Shaping a nanobody against LYR motif-containing protein 2

The surface this nanobody covers on LYR motif-containing protein 2, from Agaricomycetes, is made of two helical stretches and the loop residues beside them. It mixes hydrophobic side chains with acidic ones.

Target sequence: MLTLQHFVLRTKALNMYRAAIRTSKGIPDPTARRETIAWIRTEFEQAGQLEDIDAIKSRLSSLRRDLKEILPSFGLTSSKSDHP

Starting nanobody: QVQLQESGGGLVQPGGSLRLSCAASGLTLSRKAVGWFRQAPGKEREFVAMISRSGDDTDYADSVKGRFTISRDNGKNTVYLQMDSLKPEDTAVYYCAAGRDVGPLSKFPQYYSSWGQGTQVTVSS

A model of the two together, with the target as the first chain:
Amino acid sequence: MLTLQHFVLRTKALNMYRAAIRTSKGIPDPTARRETIAWIRTEFEQAGQLEDIDAIKSRLSSLRRDLKEILPSFGLTSSKSDHP
Amino acid sequence: QVQLQESGGGLVQPGGSLRLSCAASGLTLSRKAVGWFRQAPGKEREFVAMISRSGDDTDYADSVKGRFTISRDNGKNTVYLQMDSLKPEDTAVYYCAAGRDVGPLSKFPQYYSSWGQGTQVTVSS
Repeated sequence: MLTLQHFVLRTKALNMYRAAIRTSKGIPDPTARRETIAWIRTEFEQAGQLEDIDAIKSRLSSLRRDLKEILPSFGLTSSKSDHP
Repeated sequence: QVQLQESGGGLVQPGGSLRLSCAASGLTLSRKAVGWFRQAPGKEREFVAMISRSGDDTDYADSVKGRFTISRDNGKNTVYLQMDSLKPEDTAVYYCAAGRDVGPLSKFPQYYSSWGQGTQVTVSS
């Protein structure tokens, strides 16, 4: 059932996830840091349950926008992770 | 330019009510999560209430549940905080804030990009 597109999107999602977690460790407030990491984990777990390619693309695009807003330095590191 | 303006603060006796308003210019509140925060002298700013972009989801601090109600009027680009059964411990400067709707993270002030100047609420006999 996995296609090349699924593999590419899964790799993109894992790279986004790792960058988001790394960026979140810099949050000074421990409570906000912990809850932000938990939110990120939940969002990417939900995205990982999607099977429809267009749904996956849409969810990852929305997540990227959210992450750039709440984690300002995220966009600086994530742009290079789009290589297939 | 983005401006949020709070109004409706004042002096009220314990058990009384106030309605705070947060009016926006330069941004559309119906596209934002909106929160109310408060800061008493010598204390950290604390979360009071938030309303989601859609208006379907609201959240409140435990200390105000059942007494405060957040609502929005998109036609007036305004969000309200109805405060009933006020107590002396509710005395604070109240701030409204707007930002991207990030669900449960909207209780943290760092995720709000626009802030008002604050309005004083004093509950005193």

Numbering is sequential along each chain, with no antibody scheme applied. Every substitution below is in the nanobody's third hypervariable loop, CDR3, and every contact partner named belongs to the target. All structures and effects described here come from computer prediction, and none is measured. Each mutant is built on and compared with the template, the best design up to that point.

The first mutant carries Gln110Phe and Tyr111Val. Neither original residue has contacts to describe, because the model cannot place the starting nanobody with confidence. The pair is predicted to be strongly beneficial and becomes the template. Phe110 lies against Ile27, Ala32 and Ile70, and Val111 joins it on Ile70. Together they plausibly bury a hydrophobic patch, though their separate shares are unknown.

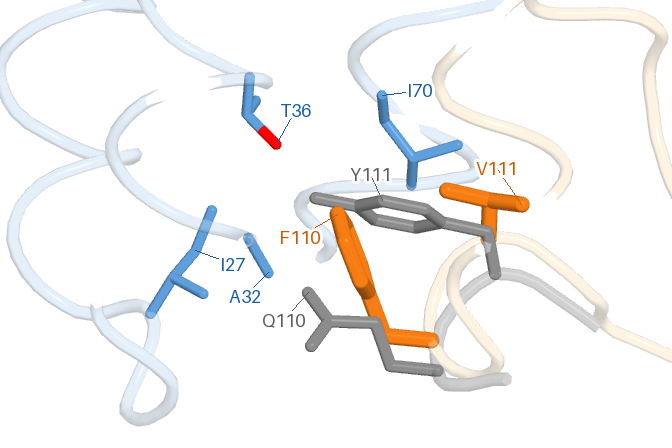
Gln110Phe and Tyr111Val near Ile27, Ala32, Thr36 and Ile70, with old side chains gray, new ones orange and target residues blue. The close-ups each come from a single predicted structure, whose polar contacts are dashed; only those that persist from model to model count as bonds in the text.

Pro104Val and Phe108Ile replace a proline resting on Trp39 and a ring covering Thr31, Ala32 and Glu35. By the model, this mutant is far less likely to bind. No reliable placement survives. Losing either the proline's rigidity or the broad aromatic face could be responsible.

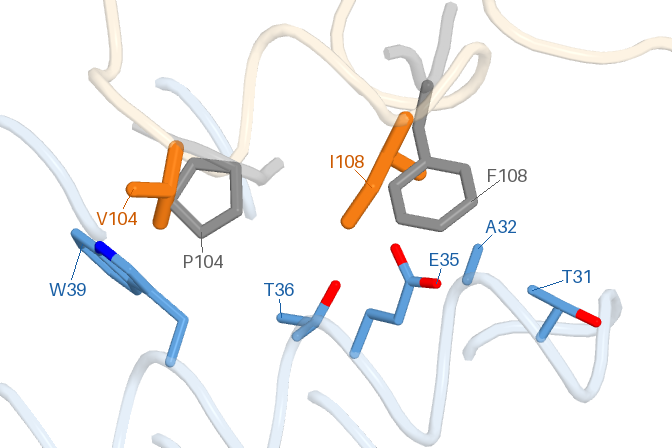
Pro104Val and Phe108Ile with Thr31, Ala32, Glu35, Thr36 and Trp39.

Val111Tyr restores the original tyrosine where valine touches Ile70, while Ser113Lys changes a residue that only grazes Glu69. The combination is expected to reduce affinity sharply. The complex becomes uncertain, so there are no contacts to explain why, but offering a positive charge near Glu69 is evidently not enough here.

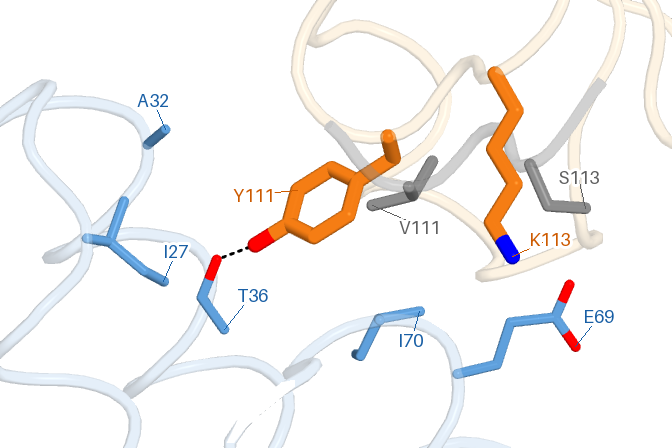
Val111Tyr and Ser113Lys near Ile27, Ala32, Glu69 and Ile70.

Next come Arg100Lys and Phe110Met. Arg100 forms a salt bridge with Asp66 and leans on Glu69, but also presses against the like-charged Arg65; Phe110 spans Ile27, Ala32 and Ile70. The prediction is strongly deleterious, with no dependable binding geometry. Charge and hydrophobicity are both conserved, which suggests that shape matters in at least one place.

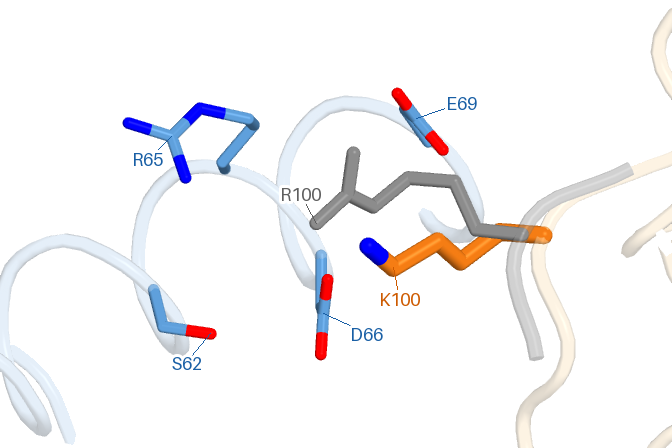
Arg100Lys beside Ser62, Arg65, Asp66 and Glu69.

Arg100Tyr and Val102Trp put aromatics in place of the arginine paired with Asp66 and the valine set against Trp39 and Asp66. Modelled affinity falls steeply, and the nanobody has no settled position. The salt bridge is no longer possible, and tryptophan may be too large for the valine's space.

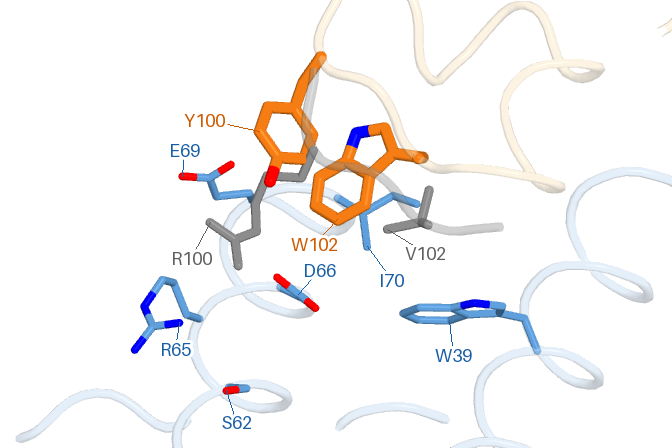
Arg100Tyr and Val102Trp among Trp39, Arg65, Asp66, Glu69 and Ile70.

With Arg100Asn and Ser113Asp, the Asp66 salt bridge and the light touch on Glu69 are both in play. This mutant is much less likely to bind, according to the model, which finds no convincing arrangement for it. Removing a positive charge and adding a negative one may sit poorly opposite two acidic residues.

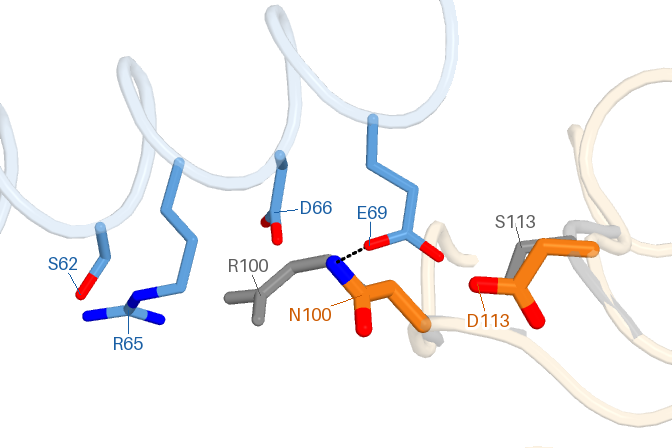
Arg100Asn and Ser113Asp near Ser62, Arg65, Asp66 and Glu69.

Arg100Lys returns alongside Phe108Tyr, altering the partner of Asp66 and the ring over Thr31, Ala32 and Glu35. A large loss of affinity is expected. Lys100 keeps the salt bridge, still close to Arg65, and Tyr108 gains a hydrogen bond to Glu35 while leaving Thr31. Elsewhere, Val102 loses Asp66, Pro104 loses Trp39 and Phe110 loses Ile27. The new bond apparently cannot make up for looser packing across the loop.

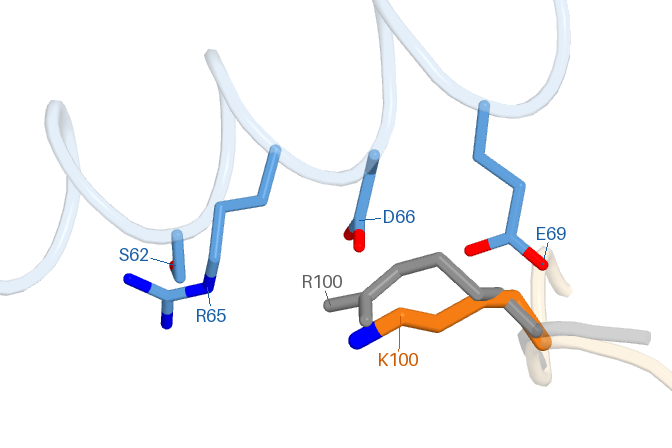
Arg100Lys with Ser62, Arg65, Asp66 and Glu69.

Arg100Pro and Ser113Asn again change the arginine lying along Arg65, Asp66 and Glu69, and the serine at the edge of Glu69. The model finds this mutant more likely to bind, and it becomes the template. Pro100 nestles against Asp66, Glu69 and Ile70, while Asn113 remains peripheral. The salt bridge is therefore dispensable in this pairing. Proline may stiffen the loop and relieve repulsion from Arg65, though it is never tested apart from Asn113.

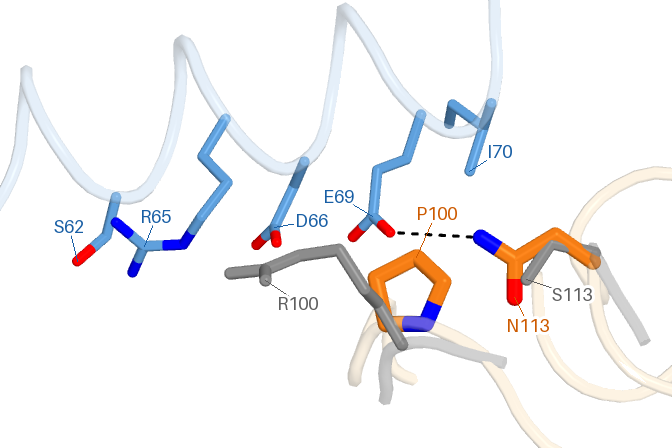
Arg100Pro and Ser113Asn near Arg65, Asp66, Glu69 and Ile70.

In the new template, Lys107 makes a salt bridge with Glu35, and Phe110 rests on Ala32 and Ile70. Substituting them with Lys107Asn and Phe110Gln is predicted to be highly deleterious. Asn107 finds no lasting partner, Gln110 merely skims Ile27, Ala32 and Thr36, and Pro104 comes off Trp39. Giving up a charge pair and hydrophobic burial together is the likely cost.

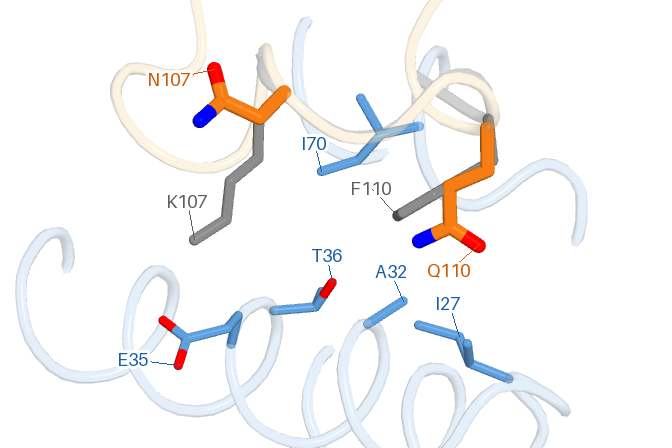
Lys107Asn and Phe110Gln with Ile27, Ala32, Glu35, Thr36 and Ile70.

Leu105Asn and Phe108Ile act on the same target helix, where leucine contacts Glu35, Thr36 and Trp39, and phenylalanine contacts Thr31, Ala32 and Glu35. Expected affinity drops a long way, and the model cannot say where the nanobody sits. Both substitutions shrink the nonpolar surface offered to this helix, and either could be to blame.

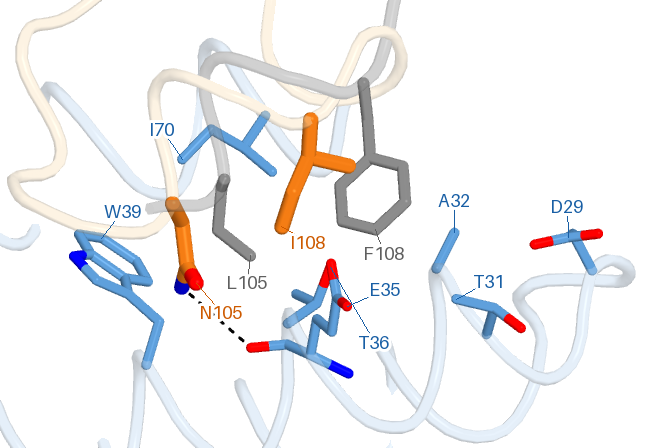
Leu105Asn and Phe108Ile along Thr31, Ala32, Glu35, Thr36 and Trp39.

Ser106Leu changes a single residue that has no consistent contact with the target. It is expected to enhance affinity and is carried into the template. Leu106 makes no consistent contact either, so the interface does not explain the gain. An effect on the loop's own conformation is one possibility.

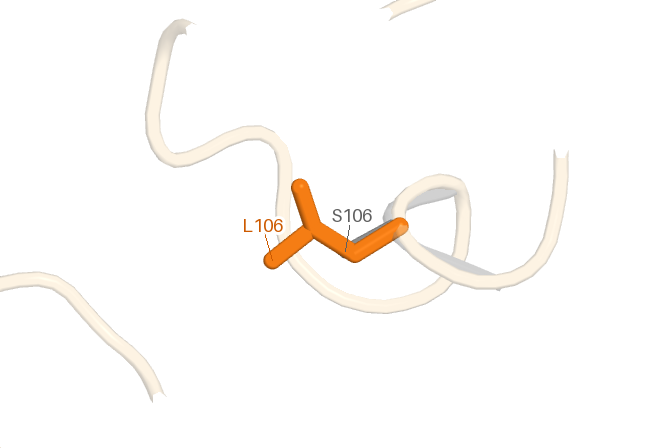
Ser106Leu, with no target residue close enough to be drawn.

Phe110Asp puts a carboxylate where the ring meets Ile27, Ala32 and Ile70. The substitution is predicted to be deleterious. Asp110 instead contacts Ser73 and Phe74, with a backbone hydrogen bond to Ser73. This single change supports a role for Phe110 itself, probably in covering a patch that a charged side chain suits poorly.

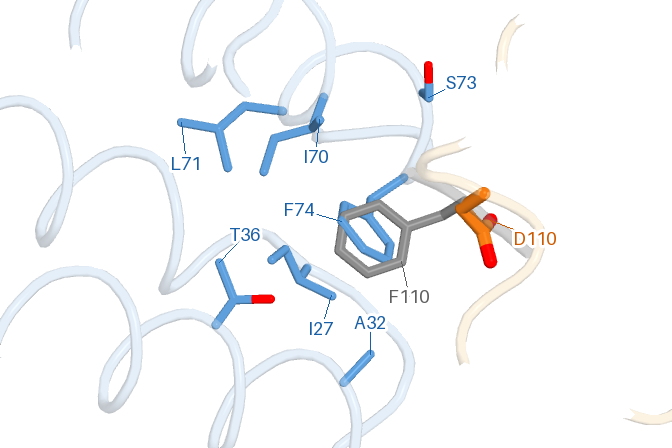
Phe110Asp amid Ile27, Ala32, Ile70, Ser73 and Phe74.

Phe108Trp enlarges the ring lying over Thr31, Ala32 and Glu35. The predicted effect is neutral, and the template keeps phenylalanine. Trp108 retains those partners, reaches Asp29 and hydrogen bonds to Glu35, but Phe110 loses touch with Ala32. The gains and the loss may roughly cancel.

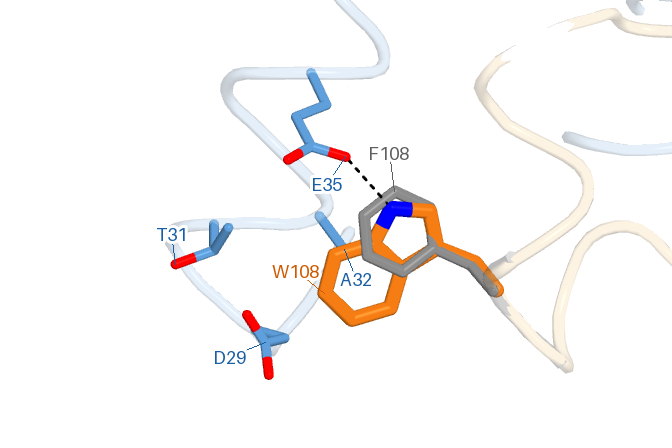
Phe108Trp over Asp29, Thr31, Ala32 and Glu35.

Phe110Gln and Val111Tyr bring back the starting residues at the two positions covering Ile27, Ala32 and Ile70. By the model, the mutant is less likely to bind. Gln110 just brushes Ala32, while Tyr111 stays on Ile70 and hydrogen bonds to Thr36. Reduced hydrophobic coverage probably explains the decline. Unlike the starting nanobody, this one still has a defined placement, suggesting that the other retained substitutions help hold it.

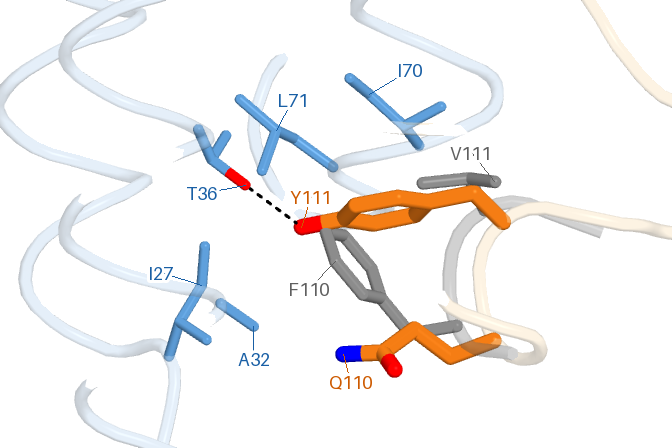
Phe110Gln and Val111Tyr near Ile27, Ala32, Thr36 and Ile70.

Pro100Lys and Phe110Leu replace the proline now touching Glu69 and Ile70 and the ring on the hydrophobic patch. Together they are expected to reduce affinity greatly. Lys100 restores a salt bridge to Asp66, but brings positive charge back beside Arg65 and leaves Ile70. Leu110 makes only glancing contact with the ring's three partners. Close packing seems to be worth more here than the recovered charge pair.

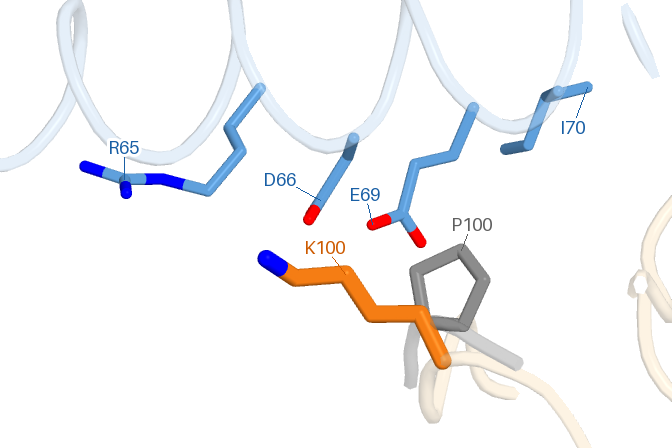
Pro100Lys beside Arg65, Asp66, Glu69 and Ile70.

Val102Asn and Leu105Met alter two neighbors of Trp39. Val102 forms a backbone hydrogen bond with it and fits against Trp39, Asp66 and Ile70, while Leu105 lies on Glu35, Thr36 and Trp39. The model rates binding as far less likely and offers no trustworthy complex. A polar amide in the valine's place, or a more flexible chain in the leucine's, could unsettle this cluster.

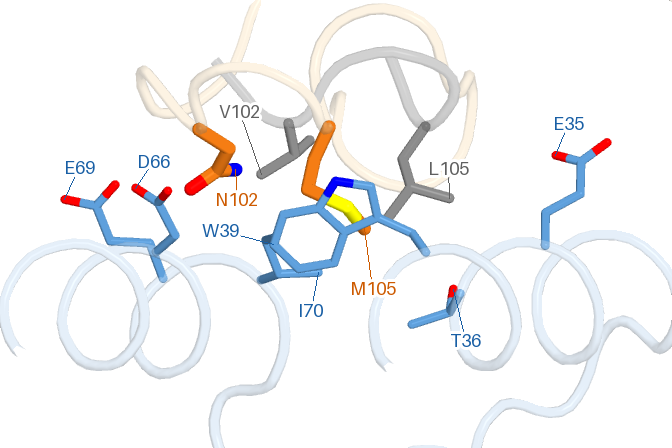
Val102Asn and Leu105Met around Glu35, Thr36, Trp39, Asp66 and Ile70.

Val102Trp and Leu105Phe swap those same two aliphatic neighbors of Trp39 for aromatics. This is predicted to be severely deleterious, again leaving the nanobody's position unresolved. Both residues remain hydrophobic, so crowding is a reasonable guess.

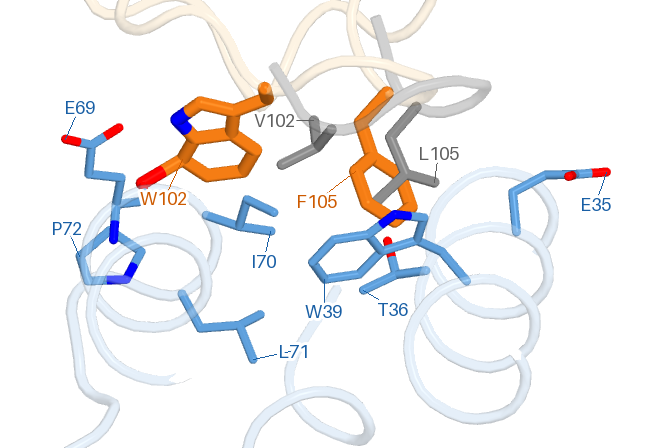
Val102Trp and Leu105Phe near Glu35, Thr36, Trp39 and Ile70.

Val102Ile adds one methylene group to the residue seated among Trp39, Asp66 and Ile70. It is expected to reduce affinity. Ile102 keeps all three partners, but the backbone hydrogen bond to Trp39 disappears. Even a little extra bulk may push the main chain out of position.

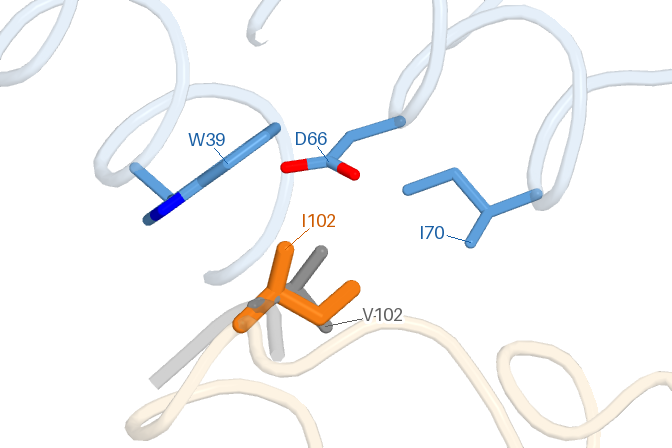
Val102Ile with Trp39, Asp66 and Ile70.

Phe108Thr puts a small polar side chain in place of the ring on Thr31, Ala32 and Glu35. The model makes this mutant much less likely to bind. Thr108 touches Ala32 and hydrogen bonds to Glu35, but Thr31 is lost, as is the salt bridge from Lys107 to Glu35. Since tryptophan is tolerated here, a broad ring seems to matter more than a hydrogen bond.

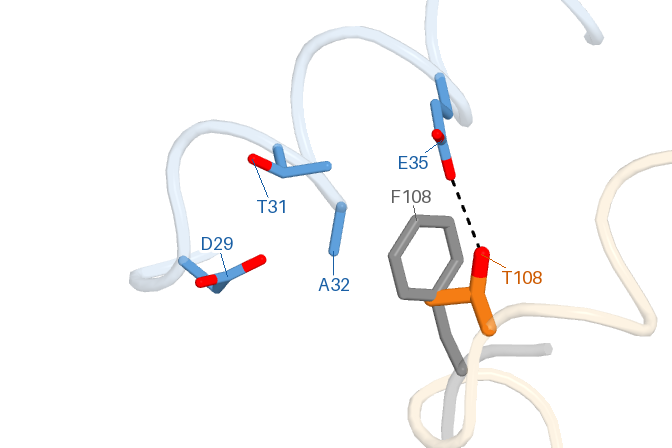
Phe108Thr near Asp29, Thr31, Ala32 and Glu35.

The best design overall is the template that emerges from Ser106Leu, which also carries Arg100Pro, Gln110Phe, Tyr111Val and Ser113Asn. It has a confidently predicted interface and, by the model, is far more likely to bind than the starting nanobody.

Final nanobody: QVQLQESGGGLVQPGGSLRLSCAASGLTLSRKAVGWFRQAPGKEREFVAMISRSGDDTDYADSVKGRFTISRDNGKNTVYLQMDSLKPEDTAVYYCAAGPDVGPLLKFPFVYNSWGQGTQVTVSS

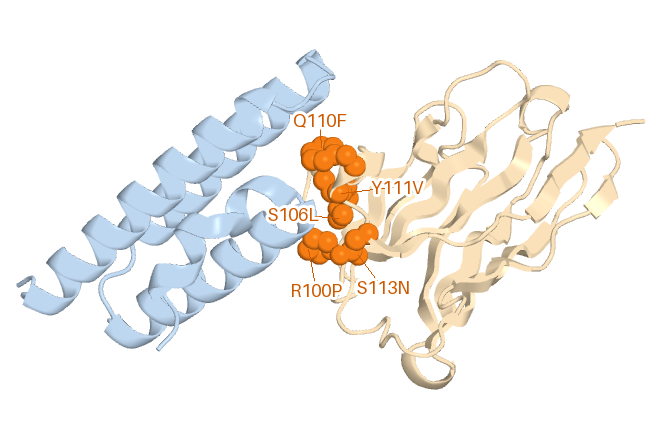
The whole final complex, with the target pale blue, the nanobody pale orange and side chains that differ from the start as orange spheres.

For this target, the predictions favor a CDR3 that lays closely fitted nonpolar side chains across both helices. Around the target's Trp39, they favor valine at nanobody position 102, with its backbone hydrogen bond, alongside Pro104 and Leu105, although those two are only tested in pairs. Position 108 needs a broad ring over Thr31, Ala32 and Glu35, either phenylalanine or tryptophan, while Lys107 supplies a salt bridge to Glu35. Phe110 covers Ile27, Ala32 and Ile70, with Val111 and Pro100 also closing on Ile70. Leucine is preferred to serine at 106, for reasons the contacts leave open.

The predictions argue against extra bulk at 102, a small side chain at 108 and a charged or polar one at 110. They also discourage trading packing for polar contacts: none of the mutants that gains a hydrogen bond to Glu35, Thr36 or Ser73, or regains the salt bridge to Asp66, improves on its template.